Biochemist: The target is a toxin from Clostridia, and the binder is an 87-residue minibinder. Here are the two sequences we start from.
Target: MAWICDEDEVKDFLRRLHSILKSGDEKTTLVIVKENRPGDKTSKFMRQYNITSRIIYEELLKLDITNYSYTDYDDNPRYNGETVWIFGQIFEDIEVYIKLKIRDGRRTVVCLSFHEAEYDLDYPYL
Starting binder: SLRRFKRRLARAYRRFRRALDAAVEQGESPAAAERLFERFRERIESLRGPGLSSRERRFALRIGRALERYFRRRFGEDSGERRFPPQ

In silico complex, binder last:
């Protein structure tokens, strides 16, 4: 069940997110999850728009509180109970659905989704 | 500056939300709500001005989408109770 974190919680997440990304580069700090199945939306979107890991890395560094949409639990049964953070951004005139989490012990950002939003996003702190 | 541009647009959008919320509480007609929506859409367009940077343009587009979505949720026939559909 999704919820909206308060503003300070989102700012803390963003501060930590940016700190990790700035500690290295896209190769050392960013993991992009590509599902091993047909129709993986992130892989398809990246191919369709020639999006590289470097482009995603740069877009994540541009995120601020106004891009925040909501927080949810990871729906992967292996990681049920872990929190994920959903953001939105315009890329090439497309609203992009961005799902992120931070791996505490590995100081990495995991991008679980980066693809066209199928449903319009709410932005509670816009 | 980008910060100042964002502040101006966001302020207009928040004014729209407050005005629309008030219209809902007062039971105003869909036509009155549509006129309110169009007025604020025009206000936001006028605040954009010419010569926007890429980051300003992207923010303005997000504001426009947010305006439309809020209007649909408060005055549209939104039968869905899901605020956060899985994507």
What does the site look like?

Structural biologist: Both the complexes and the binding outcomes we discuss are computed from models, not measured. On the target, acidic residues D93, E95, D120 and D122 face a binder rich in arginine. Beside them lie greasy I90 and L126, a helix carrying E59, K62 and D64, and a pocket formed by A2, I4 and Y70. The binder's helix 3 covers most of this, helix 1 adds K6 and Y13, and the C-terminal tail runs along K41 and H115 to Y119.

Biochemist: Start in the middle of helix 3, with R58->F. What does that substitution do?

Structural biologist: It is predicted to be very harmful. R58 pairs with E59, hydrogen-bonds to the backbone of I90 and packs against I90, despite sitting near the like-charged K62. The mutant has no reliable modelled pose, so F58's contacts can't be read. Phenylalanine has no charge to offer E59, which probably matters here. R58 stays.

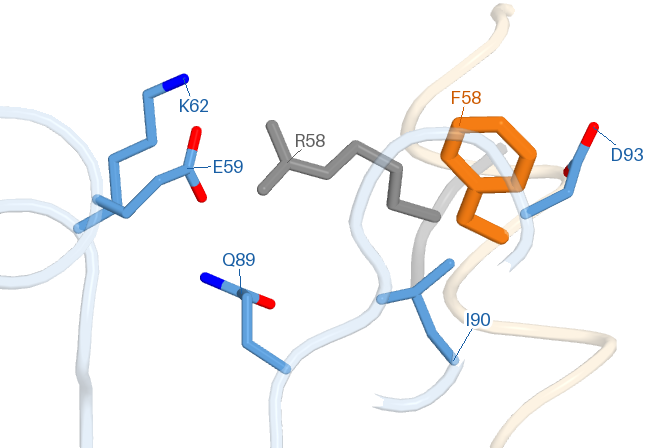
R58->F beside target residues E59, K62, Q89, I90 and D93, with the old side chain in gray, the new one in orange and the target in blue. Each close-up shows one of several predicted models, with close polar atoms joined by dashes; the text goes by what most predictions agree on, which may be fewer bonds.

Biochemist: Next door, F59->W swaps one aromatic for another. How does it fare?

Structural biologist: Computed binding goes down sharply. F59 packs on the target's L126, and the model can't place the tryptophan mutant with confidence. Tryptophan is also greasy but larger, so a tight fit around L126 is a plausible reason. F59 remains in the working design.

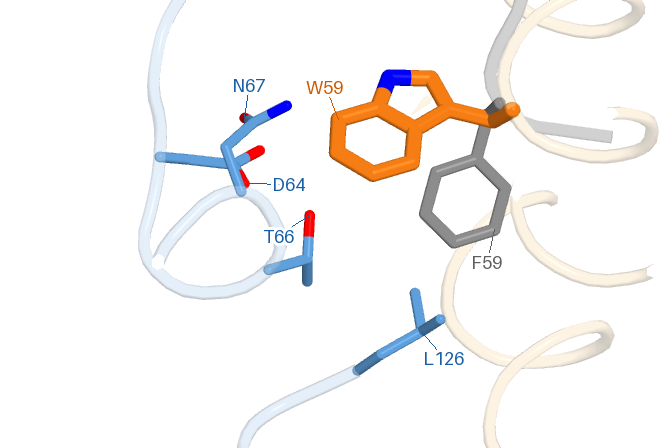
F59->W near target residues D64, T66, N67 and L126, with the variant laid onto the earlier design's pose.

Biochemist: Now a triple mutant: F59->R, R73->A and F84->L.

Structural biologist: Together they are computed to be highly unfavorable. In the working design F59 packs on L126, R73 forms a salt bridge with D122, and F84 in the tail packs on A2, I4 and Y70. No trustworthy pose shows what replaces them. A charge facing L126 and a lost charge facing D122 could both hurt, but the trial can't apportion blame. All three are dropped.

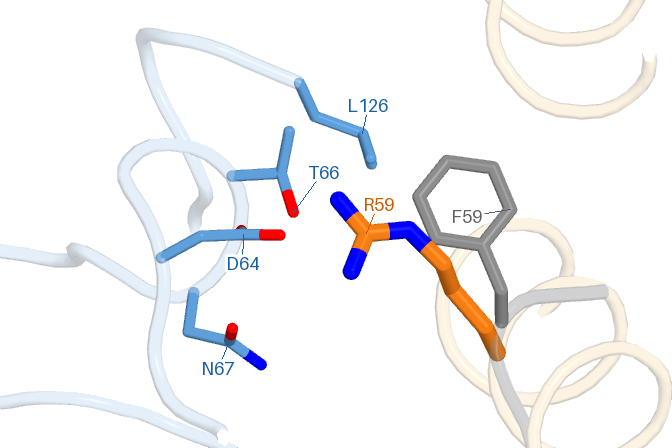
F59->R near target residues D64, T66, N67 and L126, with the variant laid onto the earlier design's pose.

Biochemist: What about K6->H in helix 1, R62->E in helix 3 and R83->L in the tail?

Structural biologist: This mutant is expected to be a far weaker binder. K6 pairs with D64 and R83 with D122, while R62 hydrogen-bonds to T66, both side chain and backbone, and packs on N67, I90 and Y123. The new contacts are unresolved. All three substitutions reduce or reverse positive charge, which may suit an acidic site poorly, though none is tested alone. The working design is unchanged.

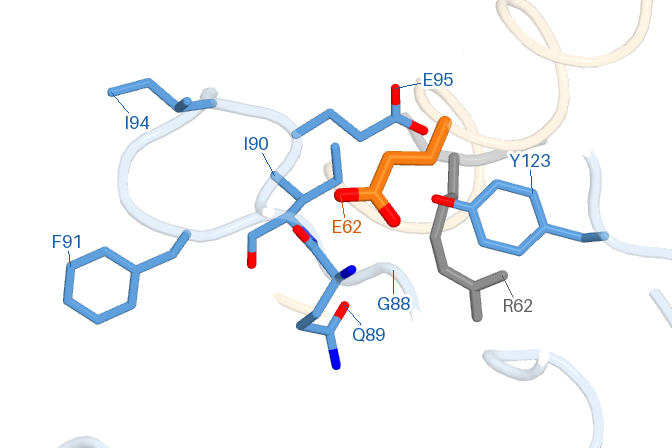
R62->E near target residues G88, Q89, I90, F91, I94, E95 and Y123, with the variant laid onto the earlier design's pose.

Biochemist: At the very end of the chain, try Q87->L alone.

Structural biologist: A much poorer predicted binder. Q87's side chain hydrogen-bonds to the backbone of E118 and Y119, its own backbone bonds to K41 and H115, and it packs on Y97, A117 and Y119. Leucine is similar in size but can't make the side-chain hydrogen bonds, which is the likely cost. The model settles on no dependable pose, and Q87 stays.

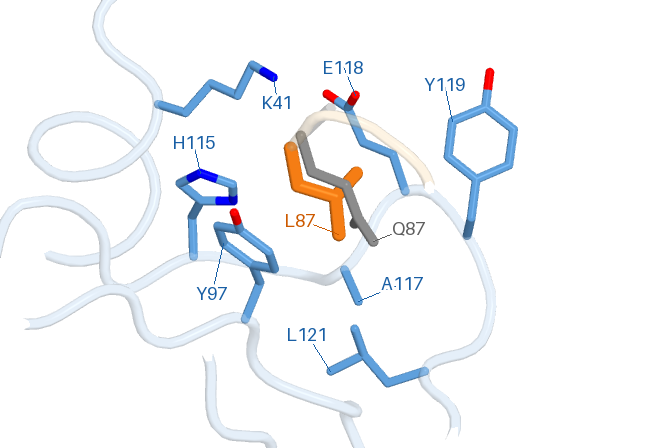
Q87->L near target residues K41, Y97, H115, A117, E118, Y119 and L121.

Biochemist: And Q87->R, combined with Y13->F and R72->H?

Structural biologist: Again, computed binding falls a long way. Y13 packs on L126, R72 pairs with D120, and Q87 makes the tail contacts just described. With the pose uncertain, the replacements can't be followed. Histidine is a weaker partner than arginine for an acid, so R72->H may contribute, but the three aren't separated. None is kept.

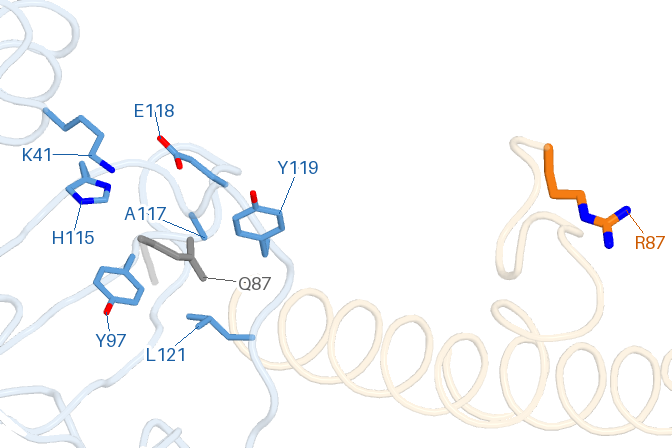
Q87->R near target residues K41, Y97, H115, A117, E118, Y119 and L121, with the variant laid onto the earlier design's pose.

Biochemist: Back to helix 3, with R55->W, R65->D and R73->M.

Structural biologist: This set is predicted to be severely harmful. R55 only grazes K62, but R65 packs on E95 and R73 pairs with D122. The modelled interface is too uncertain to show new contacts. Aspartate at 65 would put like charge near E95, a reasonable suspect, though not an isolated one. The working design still matches the start.

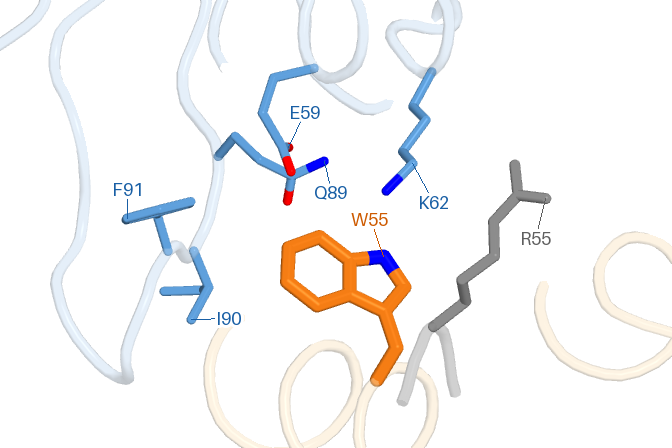
R55->W near target residues E59, K62, Q89, I90 and F91, with the variant laid onto the earlier design's pose.

Biochemist: Position 62 again, this time R62->L by itself.

Structural biologist: That one is predicted to be helpful, and L62 enters the working design. The hydrogen bonds to T66 and the packing on N67 disappear. In exchange, L62 packs on I90, Y123 and L126. A greasy side chain probably suits these largely nonpolar neighbors better than a charged one.

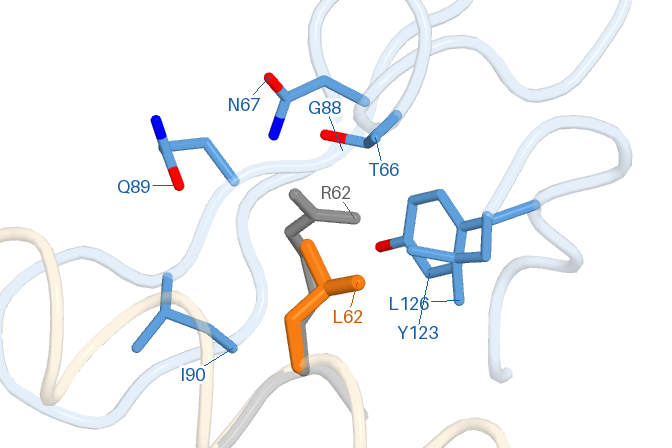
R62->L near target residues T66, N67, G88, Q89, I90, Y123 and L126.

Biochemist: With L62 in place, consider E42->A in helix 2, F84->Y and P86->R.

Structural biologist: Harmless as a set: predicted binding is about level. Residue 42 has no lasting target contact before or after. Y84 keeps F84's packing on A2, I4 and Y70. P86 scarcely meets Y119, whereas R86 forms salt bridges with D72 and D75. Those may be too exposed to add much. The three are not carried forward.

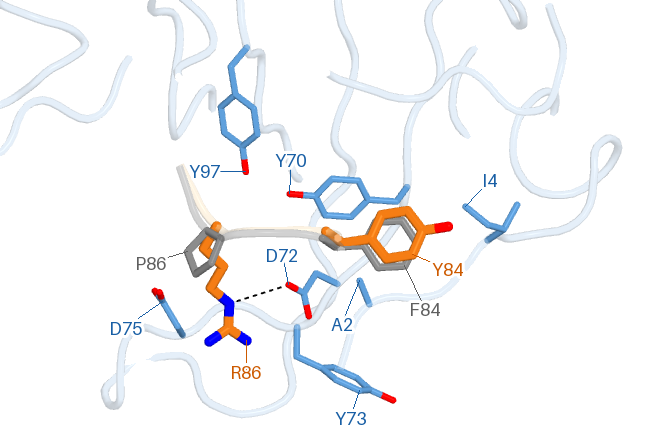
F84->Y and P86->R near target residues A2, I4, Y70, D72, Y73, D75 and Y97.

Biochemist: Then R65->Y, R69->S and R73->E, all along helix 3.

Structural biologist: Together they are expected to make a drastically weaker binder. R65 packs on I90 and E95 and hydrogen-bonds to D93's backbone. R69 pairs with E95 and D120, bonds to the backbone of D120 and L121, and packs across D120 to D122. R73 pairs with D122. The model offers no firm view of their replacements. Three positive charges leave an acidic patch, and E73 adds a negative one, so repulsion is likely. All three arginines stay.

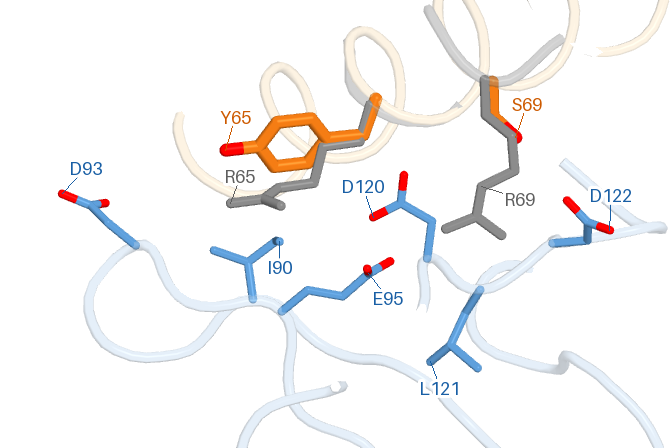
R65->Y and R69->S near target residues I90, D93, E95, D120, L121 and D122, with the variant laid onto the earlier design's pose.

Biochemist: Can P86->R be judged alone?

Structural biologist: Yes, and it is computed to be neutral. R86 pairs with D72 where P86 had little contact, and neighboring P85 gains a backbone hydrogen bond to Y70. The added contacts bring no predicted gain, and nothing in them says why. P86 is retained.

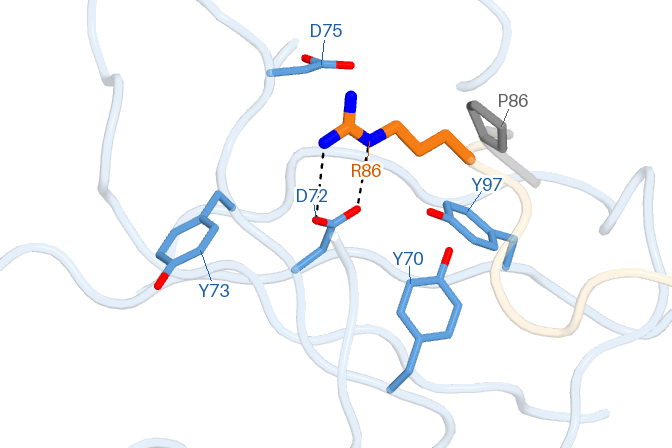
P86->R near target residues Y70, D72, Y73, D75 and Y97.

Biochemist: D21->S sits in helix 1. What happens there?

Structural biologist: It is a poorer predicted binder, though not drastically so. Neither D21 nor S21 makes a steady contact with the target, so the interface doesn't explain the drop. An effect within the binder itself is possible but unproven. D21 stays.

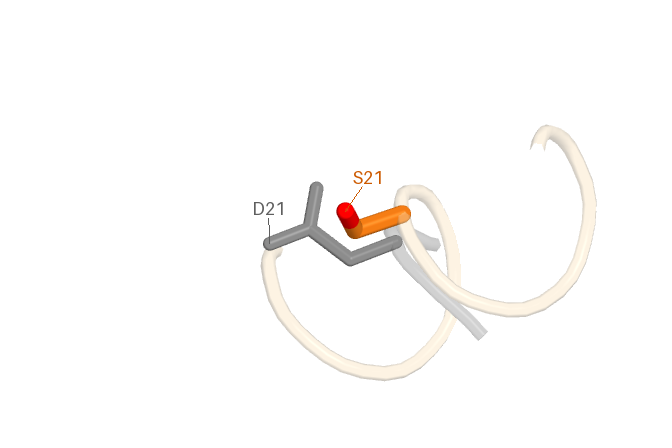
D21->S, with no target residue close enough to be drawn.

Biochemist: Next, R57->P, L62->I and R73->Q together.

Structural biologist: Computed binding collapses relative to the working design. R57 pairs with D93, L62 packs on I90, Y123 and L126, and R73 pairs with D122. No confident arrangement emerges for the mutant. Proline tends to break helices, so P57 is a strong suspect, but isoleucine and glutamine can't be cleared or blamed. The substitutions are discarded.

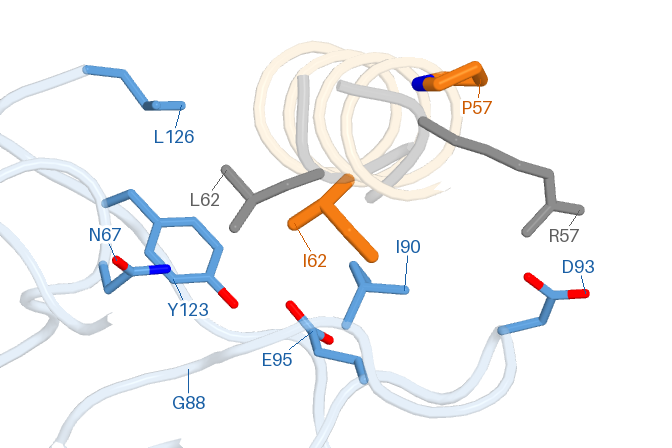
R57->P and L62->I near target residues N67, G88, I90, D93, E95, Y123 and L126, with the variant laid onto the earlier design's pose.

Biochemist: Position 55 returns with R55->D, alone.

Structural biologist: This is a better predicted binder, so D55 joins L62 in the working design. R55 packs on K62, one positive charge against another. D55 still packs there and adds a salt bridge, and that switch from like to opposite charge is the likely benefit. L61 loses its packing on D93, evidently a tolerable cost in the prediction.

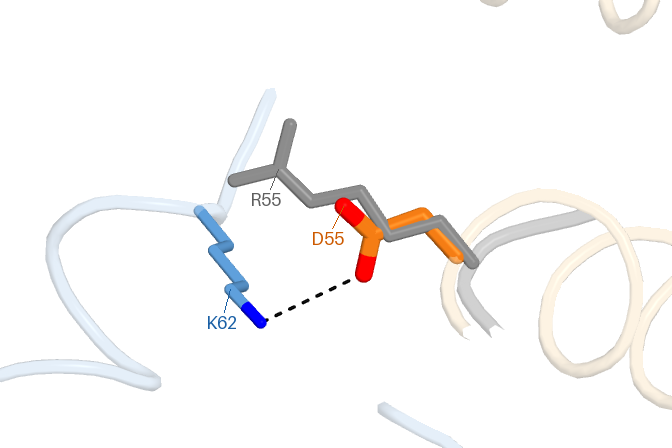
R55->D beside target residue K62.

Biochemist: Does P86->R behave differently now that D55 is present?

Structural biologist: No, predicted binding again stays about the same. R86 pairs with D72 and packs on D75, and P85 again gains its backbone hydrogen bond to Y70. As before, the extra contacts at this edge seem to count for little. P86 stays.

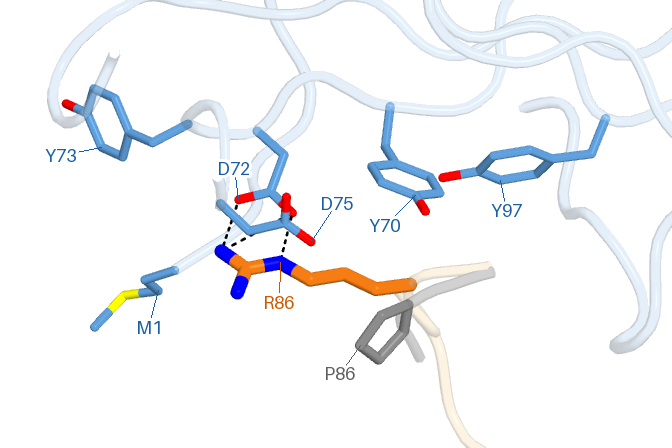
P86->R near target residues M1, Y70, D72, Y73, D75 and Y97.

Biochemist: Now A10->S in helix 1, with I63->V and R69->F in helix 3.

Structural biologist: The trio is computed to be favorable and is carried forward whole. S10 makes only glancing contact, as A10 does, and V63 keeps I63's packing on L126. R69 gives up salt bridges with E95 and D120, while F69 packs on D120, L121 and D122. Nearby, R65 now pairs with D120 and packs on E95, and R17 pairs with D122. These arginines may make up for the charge lost at 69, but the gain belongs to the set.

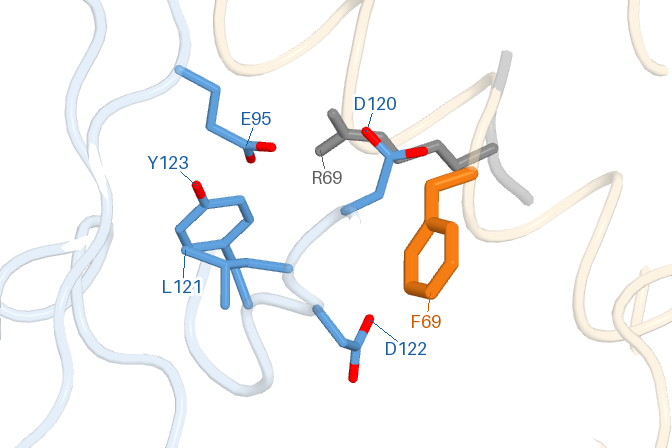
R69->F near target residues E95, D120, L121, D122 and Y123.

Biochemist: Suppose F69->R reverses that last change, alongside Y13->F and V24->A.

Structural biologist: The mutant is expected to be a weaker binder. F13 still packs on L126, and residue 24 has no steady contact either way. R69 recovers its salt bridges with E95 and D120, but R17 loses its pairing with D122 and R65 loses its packing on E95. Arginines crowding the same acids may explain this, though the substitutions aren't separated. F69 stays.

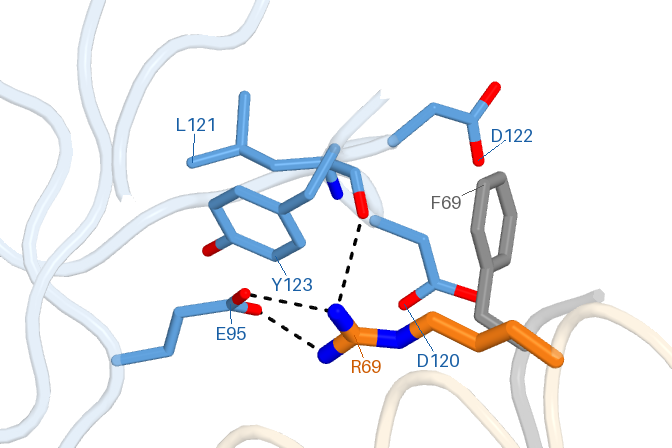
F69->R near target residues E95, D120, L121, D122 and Y123.

Biochemist: And K6->L, D55->G and R73->K?

Structural biologist: Very unfavorable, by the computation. K6 pairs with D64, D55 with K62, and R73 with D122, and the mutant's pose is too unsure to reveal what remains. Leucine and glycine can't form salt bridges, a probable cost. Lysine keeps its charge, so its share is unclear. The working design stands.

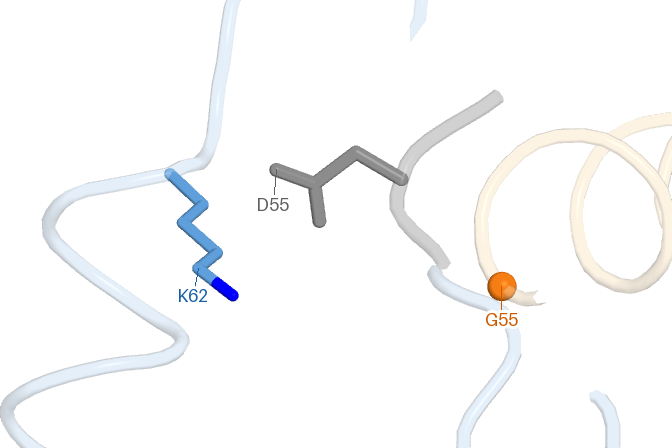
D55->G beside target residue K62, with the variant laid onto the earlier design's pose.

Biochemist: So which design comes out on top?

Structural biologist: The one carrying A10->S, R55->D, R62->L, I63->V and R69->F. It is predicted to bind far better than the start.
Final binder: SLRRFKRRLSRAYRRFRRALDAAVEQGESPAAAERLFERFRERIESLRGPGLSSDERRFALLVGRALEFYFRRRFGEDSGERRFPPQ

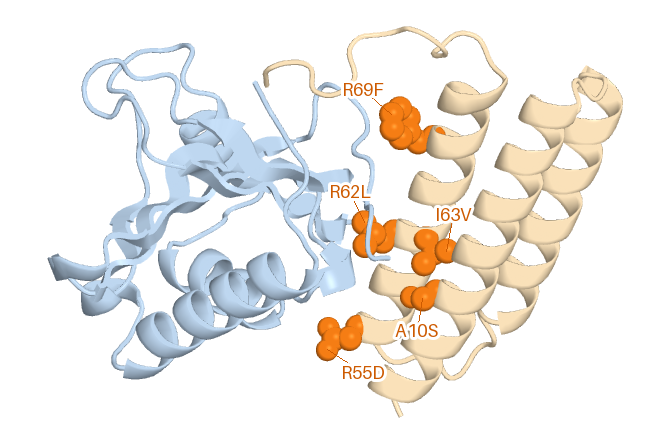
The whole final complex, with the target in pale blue, the binder in pale orange, and side chains that differ from the start as orange spheres.

Biochemist: What does this target want from a binder, then?

Structural biologist: The predictions favor positive charge aimed at its acids: K6 to D64, R57 to D93, R65 to E95 and D120, R72 to D120, and R73 to D122. Every replacement of these sits in a losing group, so their individual worth remains inferred. R58 is firmer, since phenylalanine alone is predicted to fail there.

Biochemist: And where charge isn't the answer?

Structural biologist: Near I90, Y123 and L126, the predictions favor greasy side chains of the right size: leucine at 62, and phenylalanine rather than tryptophan at 59. Aspartate suits 55, facing K62. Phenylalanine at 69 looks good, but only from grouped substitutions. At the tail, glutamine is favored over leucine at 87, and an aromatic at 84 keeps the A2, I4 and Y70 pocket filled. Avoid acids facing D122 or E95, and proline within helix 3, though those warnings also come from groups. Don't expect much from extra salt bridges at 86, and leave D21 alone, even though the contacts don't say why.